# Nanobody substitutions against toxin Y4kP

The starting design was a 120-residue nanobody (VHH) with no well-defined position on its target, the bacterial toxin Y4kP. All structures and binding effects here were computed, and experiments might show otherwise.

Target sequence: MRLVWTRRALTDIDGIFAYVAAENPDSAERLTREIEARVQTLADHPEAGRPGRVEGTREFVVTGTPYILPYRVREGRVEILAVLHAARGWPNRF

Starting nanobody: DVQLVESGGGLVQAGGSLRLSCAASGFTIGDYSMYWGRQAPGKGREWVSFIGIYRGPTAYASSVKGRFTISRDNAKNTLYLQMNNLKPEDTALYYCAKINLERIRRLDSWGQGTQVTVSS

Computed backbone of the complex, before any changes:
Amino acid sequence: MRLVWTRRALTDIDGIFAYVAAENPDSAERLTREIEARVQTLADHPEAGRPGRVEGTREFVVTGTPYILPYRVREGRVEILAVLHAARGWPNRF
Amino acid sequence: DVQLVESGGGLVQAGGSLRLSCAASGFTIGDYSMYWGRQAPGKGREWVSFIGIYRGPTAYASSVKGRFTISRDNAKNTLYLQMNNLKPEDTALYYCAKINLERIRRLDSWGQGTQVTVSS
């Protein structure tokens, strides 16, 4: 199944990269590469996440990081809706 | 028909400065995260600098932070890398790239590069 990153999700990952890179650029590259690699499993296993807080979404926890990715499956695609820190406020819609 | 064309390289003395340009065609540069990388002789590719989509943030490899500045001019559809206080270890082929929307940090398209040579 095809995996697609929404504009919001790309903006989120850019922000994470820049935030971590301000202190350690090599750590930023490792973290974002790890997130991408873990998320790629959703293309093969779109039901791997748990039911999401927002109706019609699922949530994929990136184990070993504080990040959770809300996503949905529609039109034969896995759509990554955001990349959120677990301790932050959650949007009411995507 | 995506194209990226780098320019501005050359031979420069250590401590000098250069400004690299990356002219883009076939896509709008502000809609993608963009990246400068480099490849020194006998070494693999190394990322140098990153600029995020829209008004997104910038980031730098530790080896260039404080010396290099990435920017973009959306009106000219052009990415820049200002390189100051150059060192011999900065000698490399420098290239720009558009980041793949489906795989973060995977290069989608890149130019042929512009050579930077820093003499001691």

Numbering is sequential along each chain and follows no antibody scheme. Each mutant was made from the parent sequence, the best design at that point, and all substitutions were in the binder.

## p.Gly52Met and p.Ile53Gln

With p.Gly52Met and p.Ile53Gln in CDR2, predicted affinity was lower. Neither parent nor mutant could be placed reliably, so contacts offered no explanation.

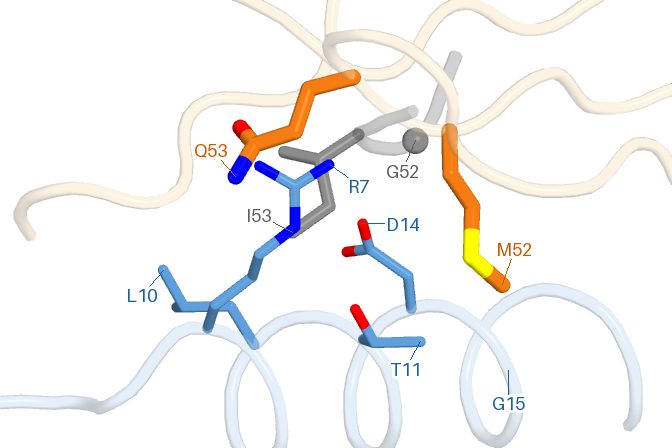
p.Gly52Met and p.Ile53Gln near target Arg7, Leu10 and Asp14, with old side chains gray, new ones orange and target residues blue. These views use one predicted model apiece and draw its polar contacts as dashes; the text follows the consensus of the predictions, so the two can differ.

## p.Ile53Leu and p.Tyr54Asp

The CDR2 pair p.Ile53Leu and p.Tyr54Asp gave a predicted gain and entered the parent sequence. The binder now settled on a target helix: Leu53 lay against target Arg7 and Leu10 and made a backbone hydrogen bond to Asp14, while binder Asp54 formed a salt bridge with Arg7. Nonpolar packing beside complementary charges probably helped, though neither substitution was tested alone.

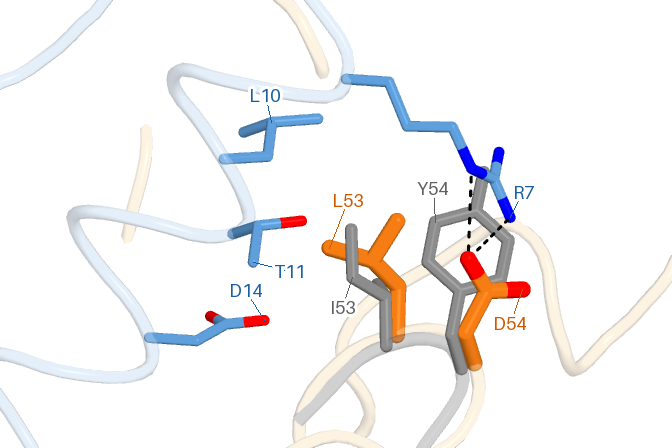
p.Ile53Leu and p.Tyr54Asp beside target Arg7, Leu10 and Asp14.

## p.Phe50Trp

The CDR2 substitution p.Phe50Trp was computed to be strongly unfavorable. Phe50 had rested against target Asp14 and Phe17, whereas the mutant had no dependable placement. The larger indole may not have fitted there.

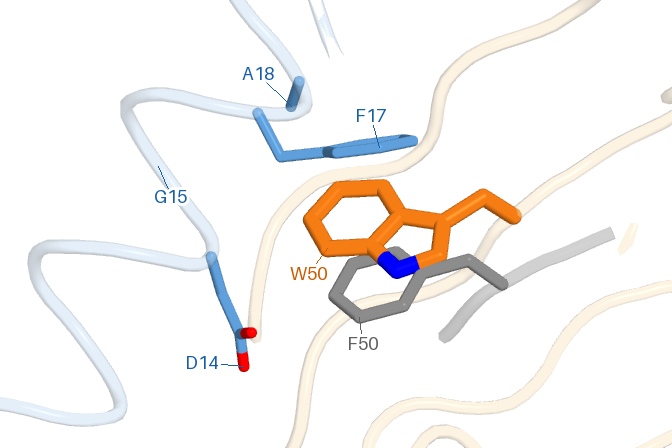
p.Phe50Trp with target Asp14, Phe17 and Ala18.

## p.Arg103Leu

In CDR3, p.Arg103Leu weakened predicted binding. Arg103 had contacted target Glu36 and Gln40, forming a salt bridge with the former; the shorter, uncharged leucine made no lasting contact. Binder Leu101 gained packing against target Trp5 and Ile13, but binder Ala59 and Glu102 lost target Phe17 and Arg2, respectively. The losses apparently outweighed the gains.

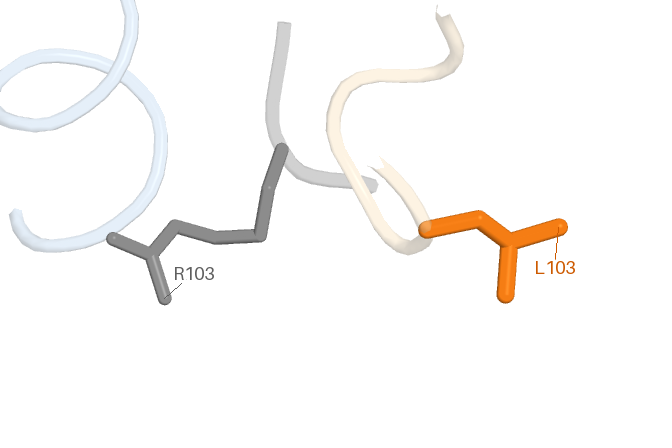
p.Arg103Leu, with the old binder overlaid on the new pose and no target residue near enough to draw.

## p.Gly30Trp

With p.Gly30Trp in CDR1, predicted affinity was essentially unchanged, and the parent sequence was kept. Both residues only grazed target Arg7, suggesting that extra bulk found little to grip.

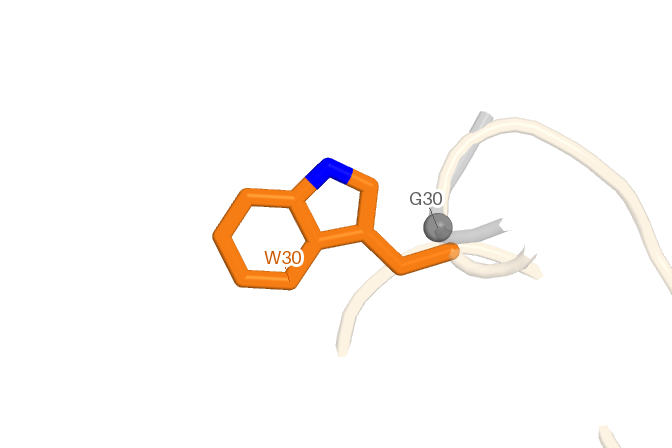
p.Gly30Trp, with no target residue within drawing range.

## p.Leu53Asn and p.Arg103Lys

Together, p.Leu53Asn and p.Arg103Lys caused a large predicted loss. The binder's position became uncertain. Polar asparagine may have suited target Leu10 poorly, and lysine, though still positive, may not have reproduced arginine's contacts with target Glu36 and Gln40.

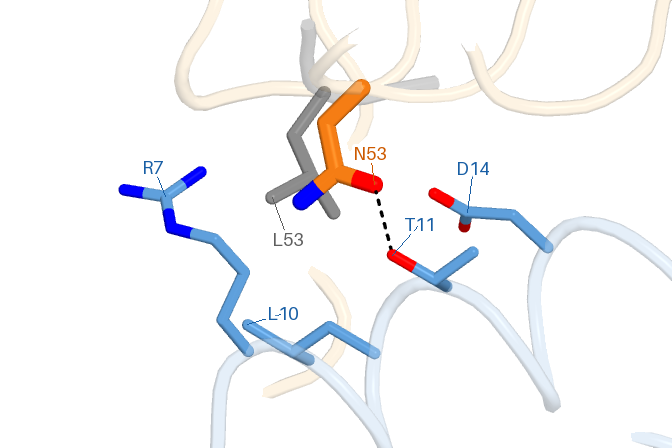
p.Leu53Asn near target Arg7, Leu10 and Asp14.

## p.Pro57Ala

In CDR2, p.Pro57Ala was disfavored by the calculation. Pro57 had sat against target Asp14 and Ala18, and no clear binding mode remained. Alanine perhaps offered too little packing surface.

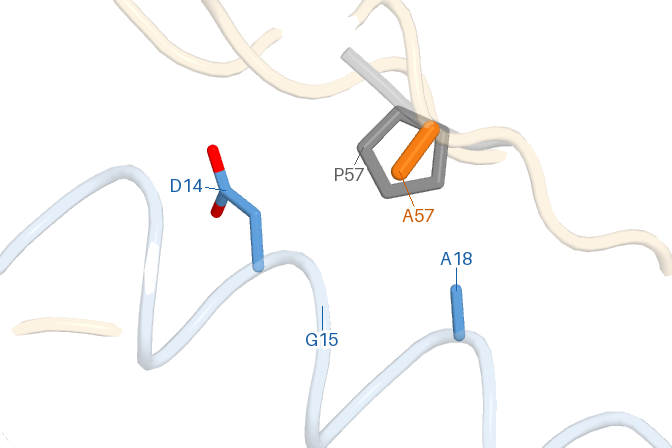
p.Pro57Ala beside target Asp14, Gly15 and Ala18.

## p.Phe50His

The substitution p.Phe50His lowered predicted affinity. The mutant could not be positioned with confidence; its smaller, more polar ring may have replaced phenylalanine poorly against target Asp14 and Phe17.

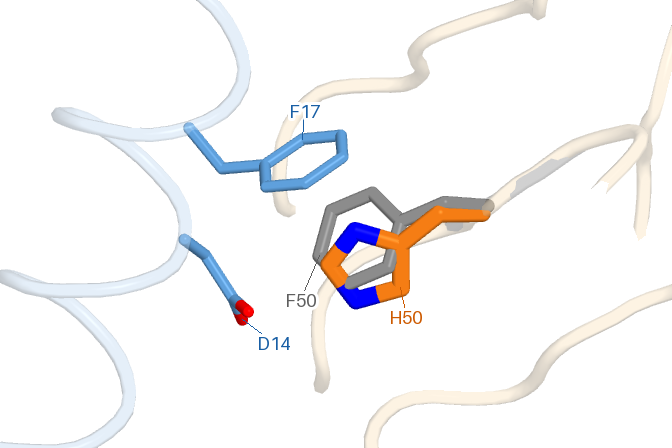
p.Phe50His with target Asp14 and Phe17.

## p.Leu53Ile, p.Pro57Val and p.Ile99Glu

Combining p.Leu53Ile, p.Pro57Val and p.Ile99Glu left predicted binding about the same, and none was retained. Ile53 and Val57 preserved their predecessors' contacts, suggesting tolerance for similar nonpolar shapes. In CDR3, Ile99 had made no persistent contact, whereas Glu99 brought negative charge near target Asp14. Binder Asp54 lost its bridge to target Arg7, and binder Glu102 its packing against target Arg2, without evident net cost.

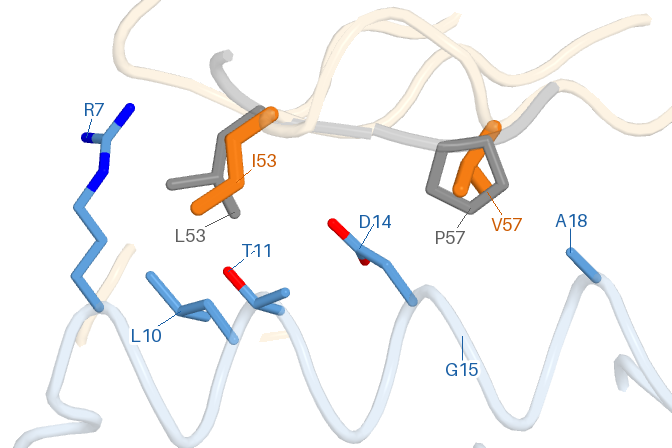
p.Leu53Ile and p.Pro57Val along target Arg7, Leu10, Asp14 and Ala18.

## p.Ser33Asp and p.Arg103Gly

With p.Ser33Asp and p.Arg103Gly, predicted binding was much weaker. No reliable pose emerged. Ser33 in CDR1 had hydrogen-bonded to target Asp14, which aspartate would probably repel, while glycine removed the side chain that reached target Glu36 and Gln40. Either could have been responsible.

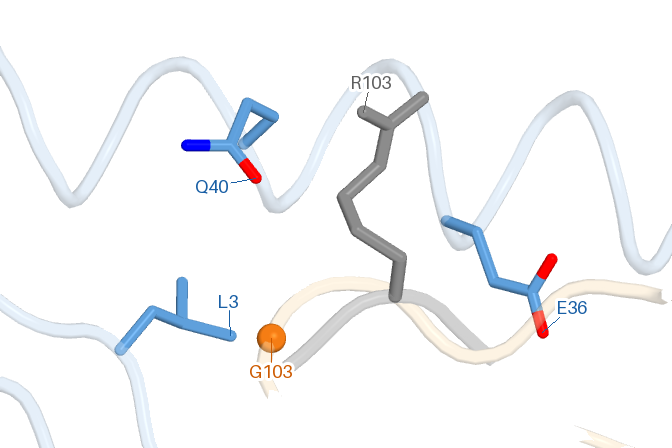
p.Arg103Gly near target Leu3, Glu36 and Gln40.

## p.Leu53Tyr and p.Ile104Pro

The pair p.Leu53Tyr and p.Ile104Pro was computed to be unfavorable. The complex became poorly defined. Ile104 in CDR3 had nestled against target Trp5, Ile13 and Glu36. Proline may have distorted that loop, or tyrosine may have crowded target Arg7 and Leu10.

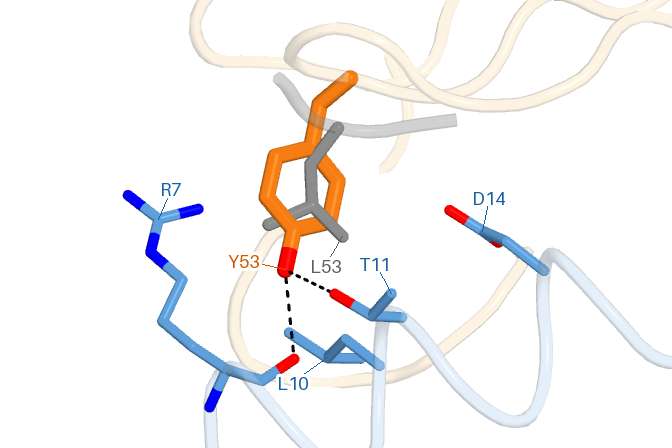
p.Leu53Tyr beside target Arg7, Leu10 and Asp14.

## p.Asp31Thr, p.Leu53Phe and p.Ile104Leu

The mutant carrying p.Asp31Thr, p.Leu53Phe and p.Ile104Leu showed a predicted loss. Threonine removed the CDR1 charge that had paired with target Arg7, and the other substitutions reshaped two nonpolar contacts. With three changes and no trustworthy pose, the cause stayed unresolved.

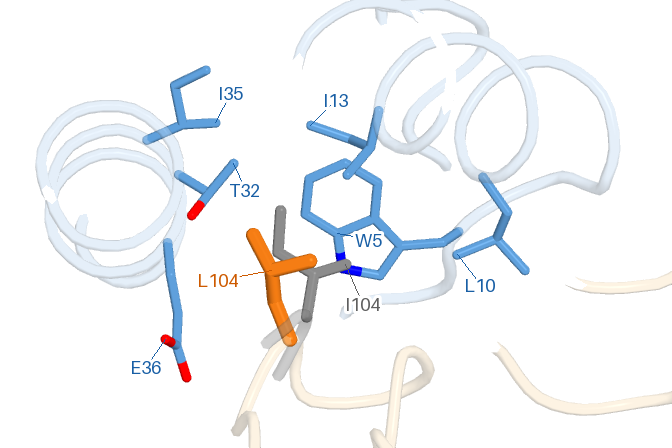
p.Ile104Leu among target Trp5, Ile13, Ile35 and Glu36.

## p.Asp31Lys and p.Phe50Leu

After p.Asp31Lys and p.Phe50Leu, predicted affinity was far lower. The binder lacked a settled orientation. Lys31 may have turned attraction to target Arg7 into repulsion, and Leu50 may have covered target Phe17 less well.

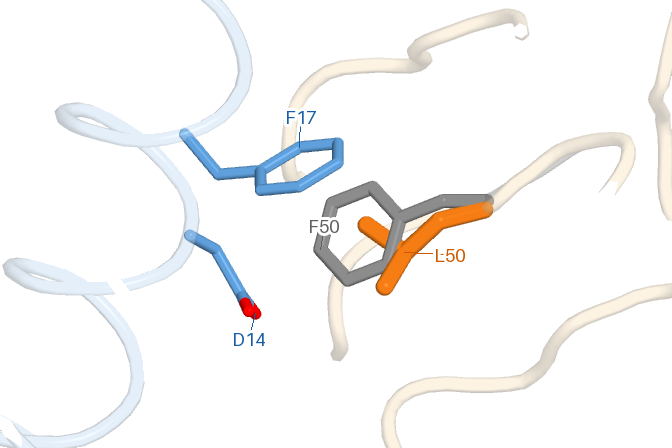
p.Phe50Leu near target Asp14 and Phe17.

## p.Phe50Lys

On its own, p.Phe50Lys was favored by the calculation and joined the parent sequence. Lysine still lay against target Phe17, though no longer against Asp14. Its flexible hydrocarbon stem plausibly preserved packing while bringing positive charge toward target Asp14 and Glu29.

Binder Leu53 gained contact with target Thr11, and binder Leu101 with target Trp5 and Glu36. Salt bridges from binder Asp54 and Glu102 to target Arg7 and Arg2, respectively, were lost.

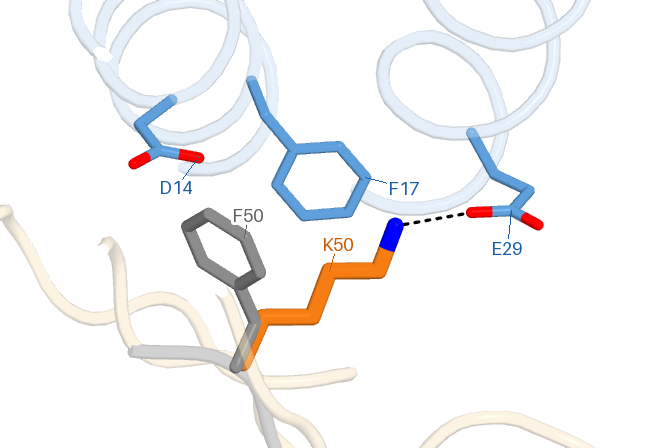
p.Phe50Lys with target Asp14, Phe17 and Glu29.

## p.Asn100Ser and p.Leu101His

In CDR3, p.Asn100Ser and p.Leu101His strengthened predicted binding, and both were carried forward. Neither residue at position 100 engaged the target consistently. Leu101 had touched target Trp5, Leu10 and Glu36; His101 kept the Leu10 contact and formed a backbone-to-backbone hydrogen bond with Trp5.

Trp5 also gained a backbone hydrogen bond from binder Glu102 and packing from Ile104, suggesting a better fit along the target strand. Elsewhere, framework Trp47 hydrogen-bonded to target Glu29, and binder Arg106 no longer sat near the like charge of target Arg33. The Leu53 contact with target Thr11 and an Ile104 backbone bond to target Gln40 disappeared.

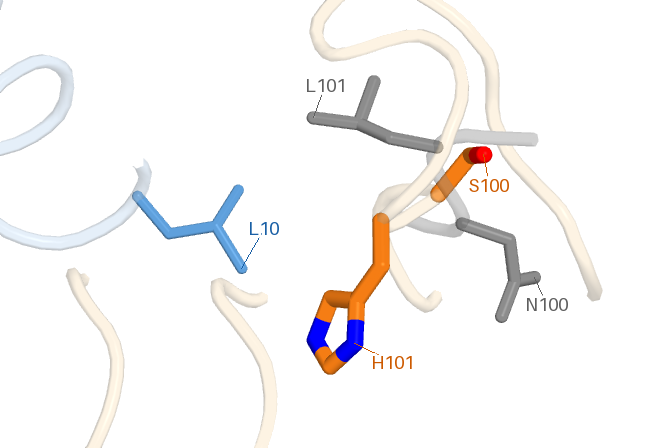
p.Asn100Ser and p.Leu101His with target Leu10, the old binder overlaid on the new pose.

## p.Ile99Gly, p.Arg103Tyr and p.Arg105Tyr

With p.Ile99Gly, p.Arg103Tyr and p.Arg105Tyr in CDR3, predicted affinity was higher, and this mutant became the parent sequence. Position 99 still had no stable contact, while position 103 shifted from target Gln40 to Glu36. Arg105 had formed a salt bridge with target Glu29 but lay near positive Arg33. Tyr105 spread across target Glu29, Thr32, Arg33 and Glu36, plausibly covering the helix without that repulsion.

Binder Lys50 switched its salt bridge from target Glu29 to Asp14, and binder Trp47 lost its bond to Glu29. Binder Ile104 added packing against target Thr32 and Ile35. No single substitution could be credited.

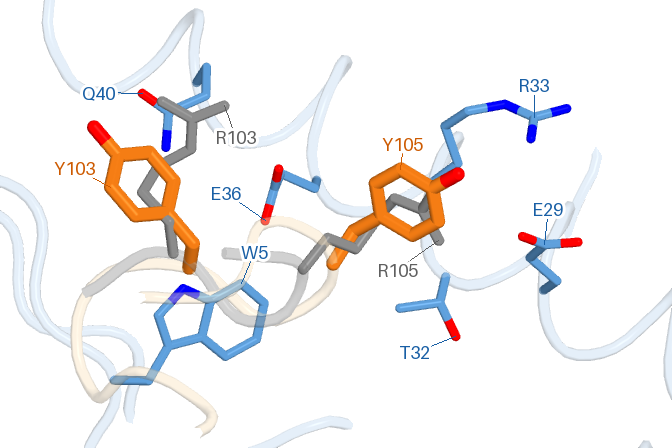
p.Arg103Tyr and p.Arg105Tyr along target Glu29, Arg33, Glu36 and Gln40.

## p.Leu53Gln and p.Glu102Asp

The combination of p.Leu53Gln and p.Glu102Asp was strongly disfavored by the calculation. Gln53 kept the backbone bond to target Asp14 but lost the packing against Arg7 and Leu10. Binder Asp102 retained its backbone bond to target Trp5 and gained a salt bridge with Arg2. However, binder Asp31 lost its bridge to Arg7, and binder His101 its backbone pairing with Trp5. One new charge pair apparently could not offset these losses.

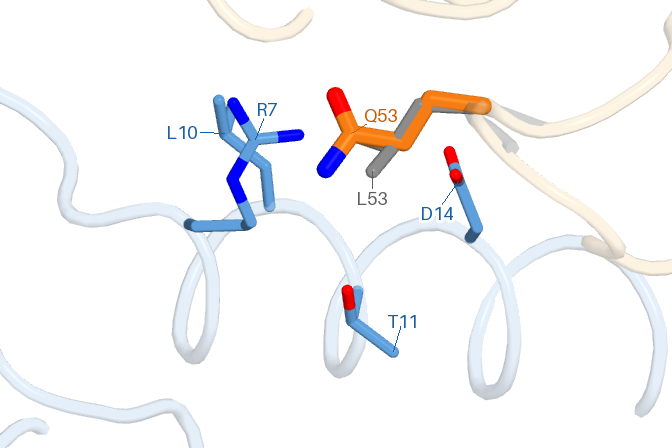
p.Leu53Gln beside target Arg7, Leu10 and Asp14.

## The final design

The best design carried p.Phe50Lys, p.Ile53Leu, p.Tyr54Asp, p.Ile99Gly, p.Asn100Ser, p.Leu101His, p.Arg103Tyr and p.Arg105Tyr. Its predicted binding was far stronger than the starting design's, and its interface was modelled with confidence.

Final nanobody: DVQLVESGGGLVQAGGSLRLSCAASGFTIGDYSMYWGRQAPGKGREWVSKIGLDRGPTAYASSVKGRFTISRDNAKNTLYLQMNNLKPEDTALYYCAKGSHEYIYRLDSWGQGTQVTVSS

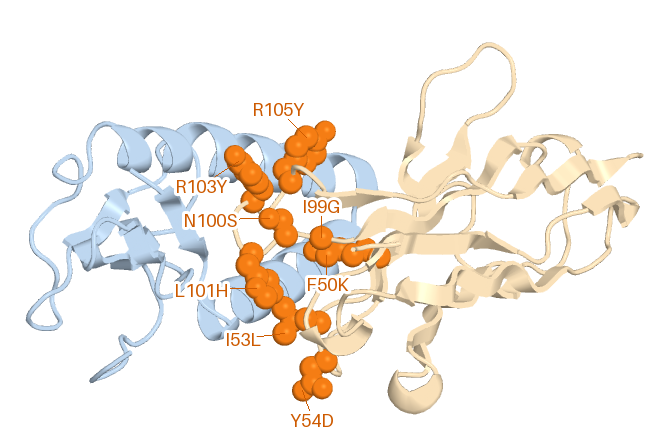
The whole final complex, target pale blue and binder pale orange, with side chains that differ from the start as orange spheres.

## What the target wants from a binder

Along the target helix from Arg7 to Ala18, the predictions favored acidic binder residues at 31 and 54 facing Arg7, with Ser33 and Lys50 addressing Asp14. Medium-sized nonpolar side chains suited binder positions 53 (leucine or isoleucine) and 57 (proline or valine), while binder Trp47, Lys50 and Ala59 covered target Phe17.

In CDR3, they favored backbone hydrogen bonds from positions 101 and 102 to target Trp5, and from 104 through 106 to target Glu36. Binder Ile104 supplied branched nonpolar packing among target Trp5, Ile13 and Ile35, flanked by tyrosines at 103 and 105.

The calculations argued against tryptophan or histidine at binder position 50, alanine at 57 and leucine at 103. Polar or aromatic residues at 53, loss of the acid at 31, an acid at 33 and replacement of Ile104 also looked worth avoiding, although that evidence came only from combined substitutions.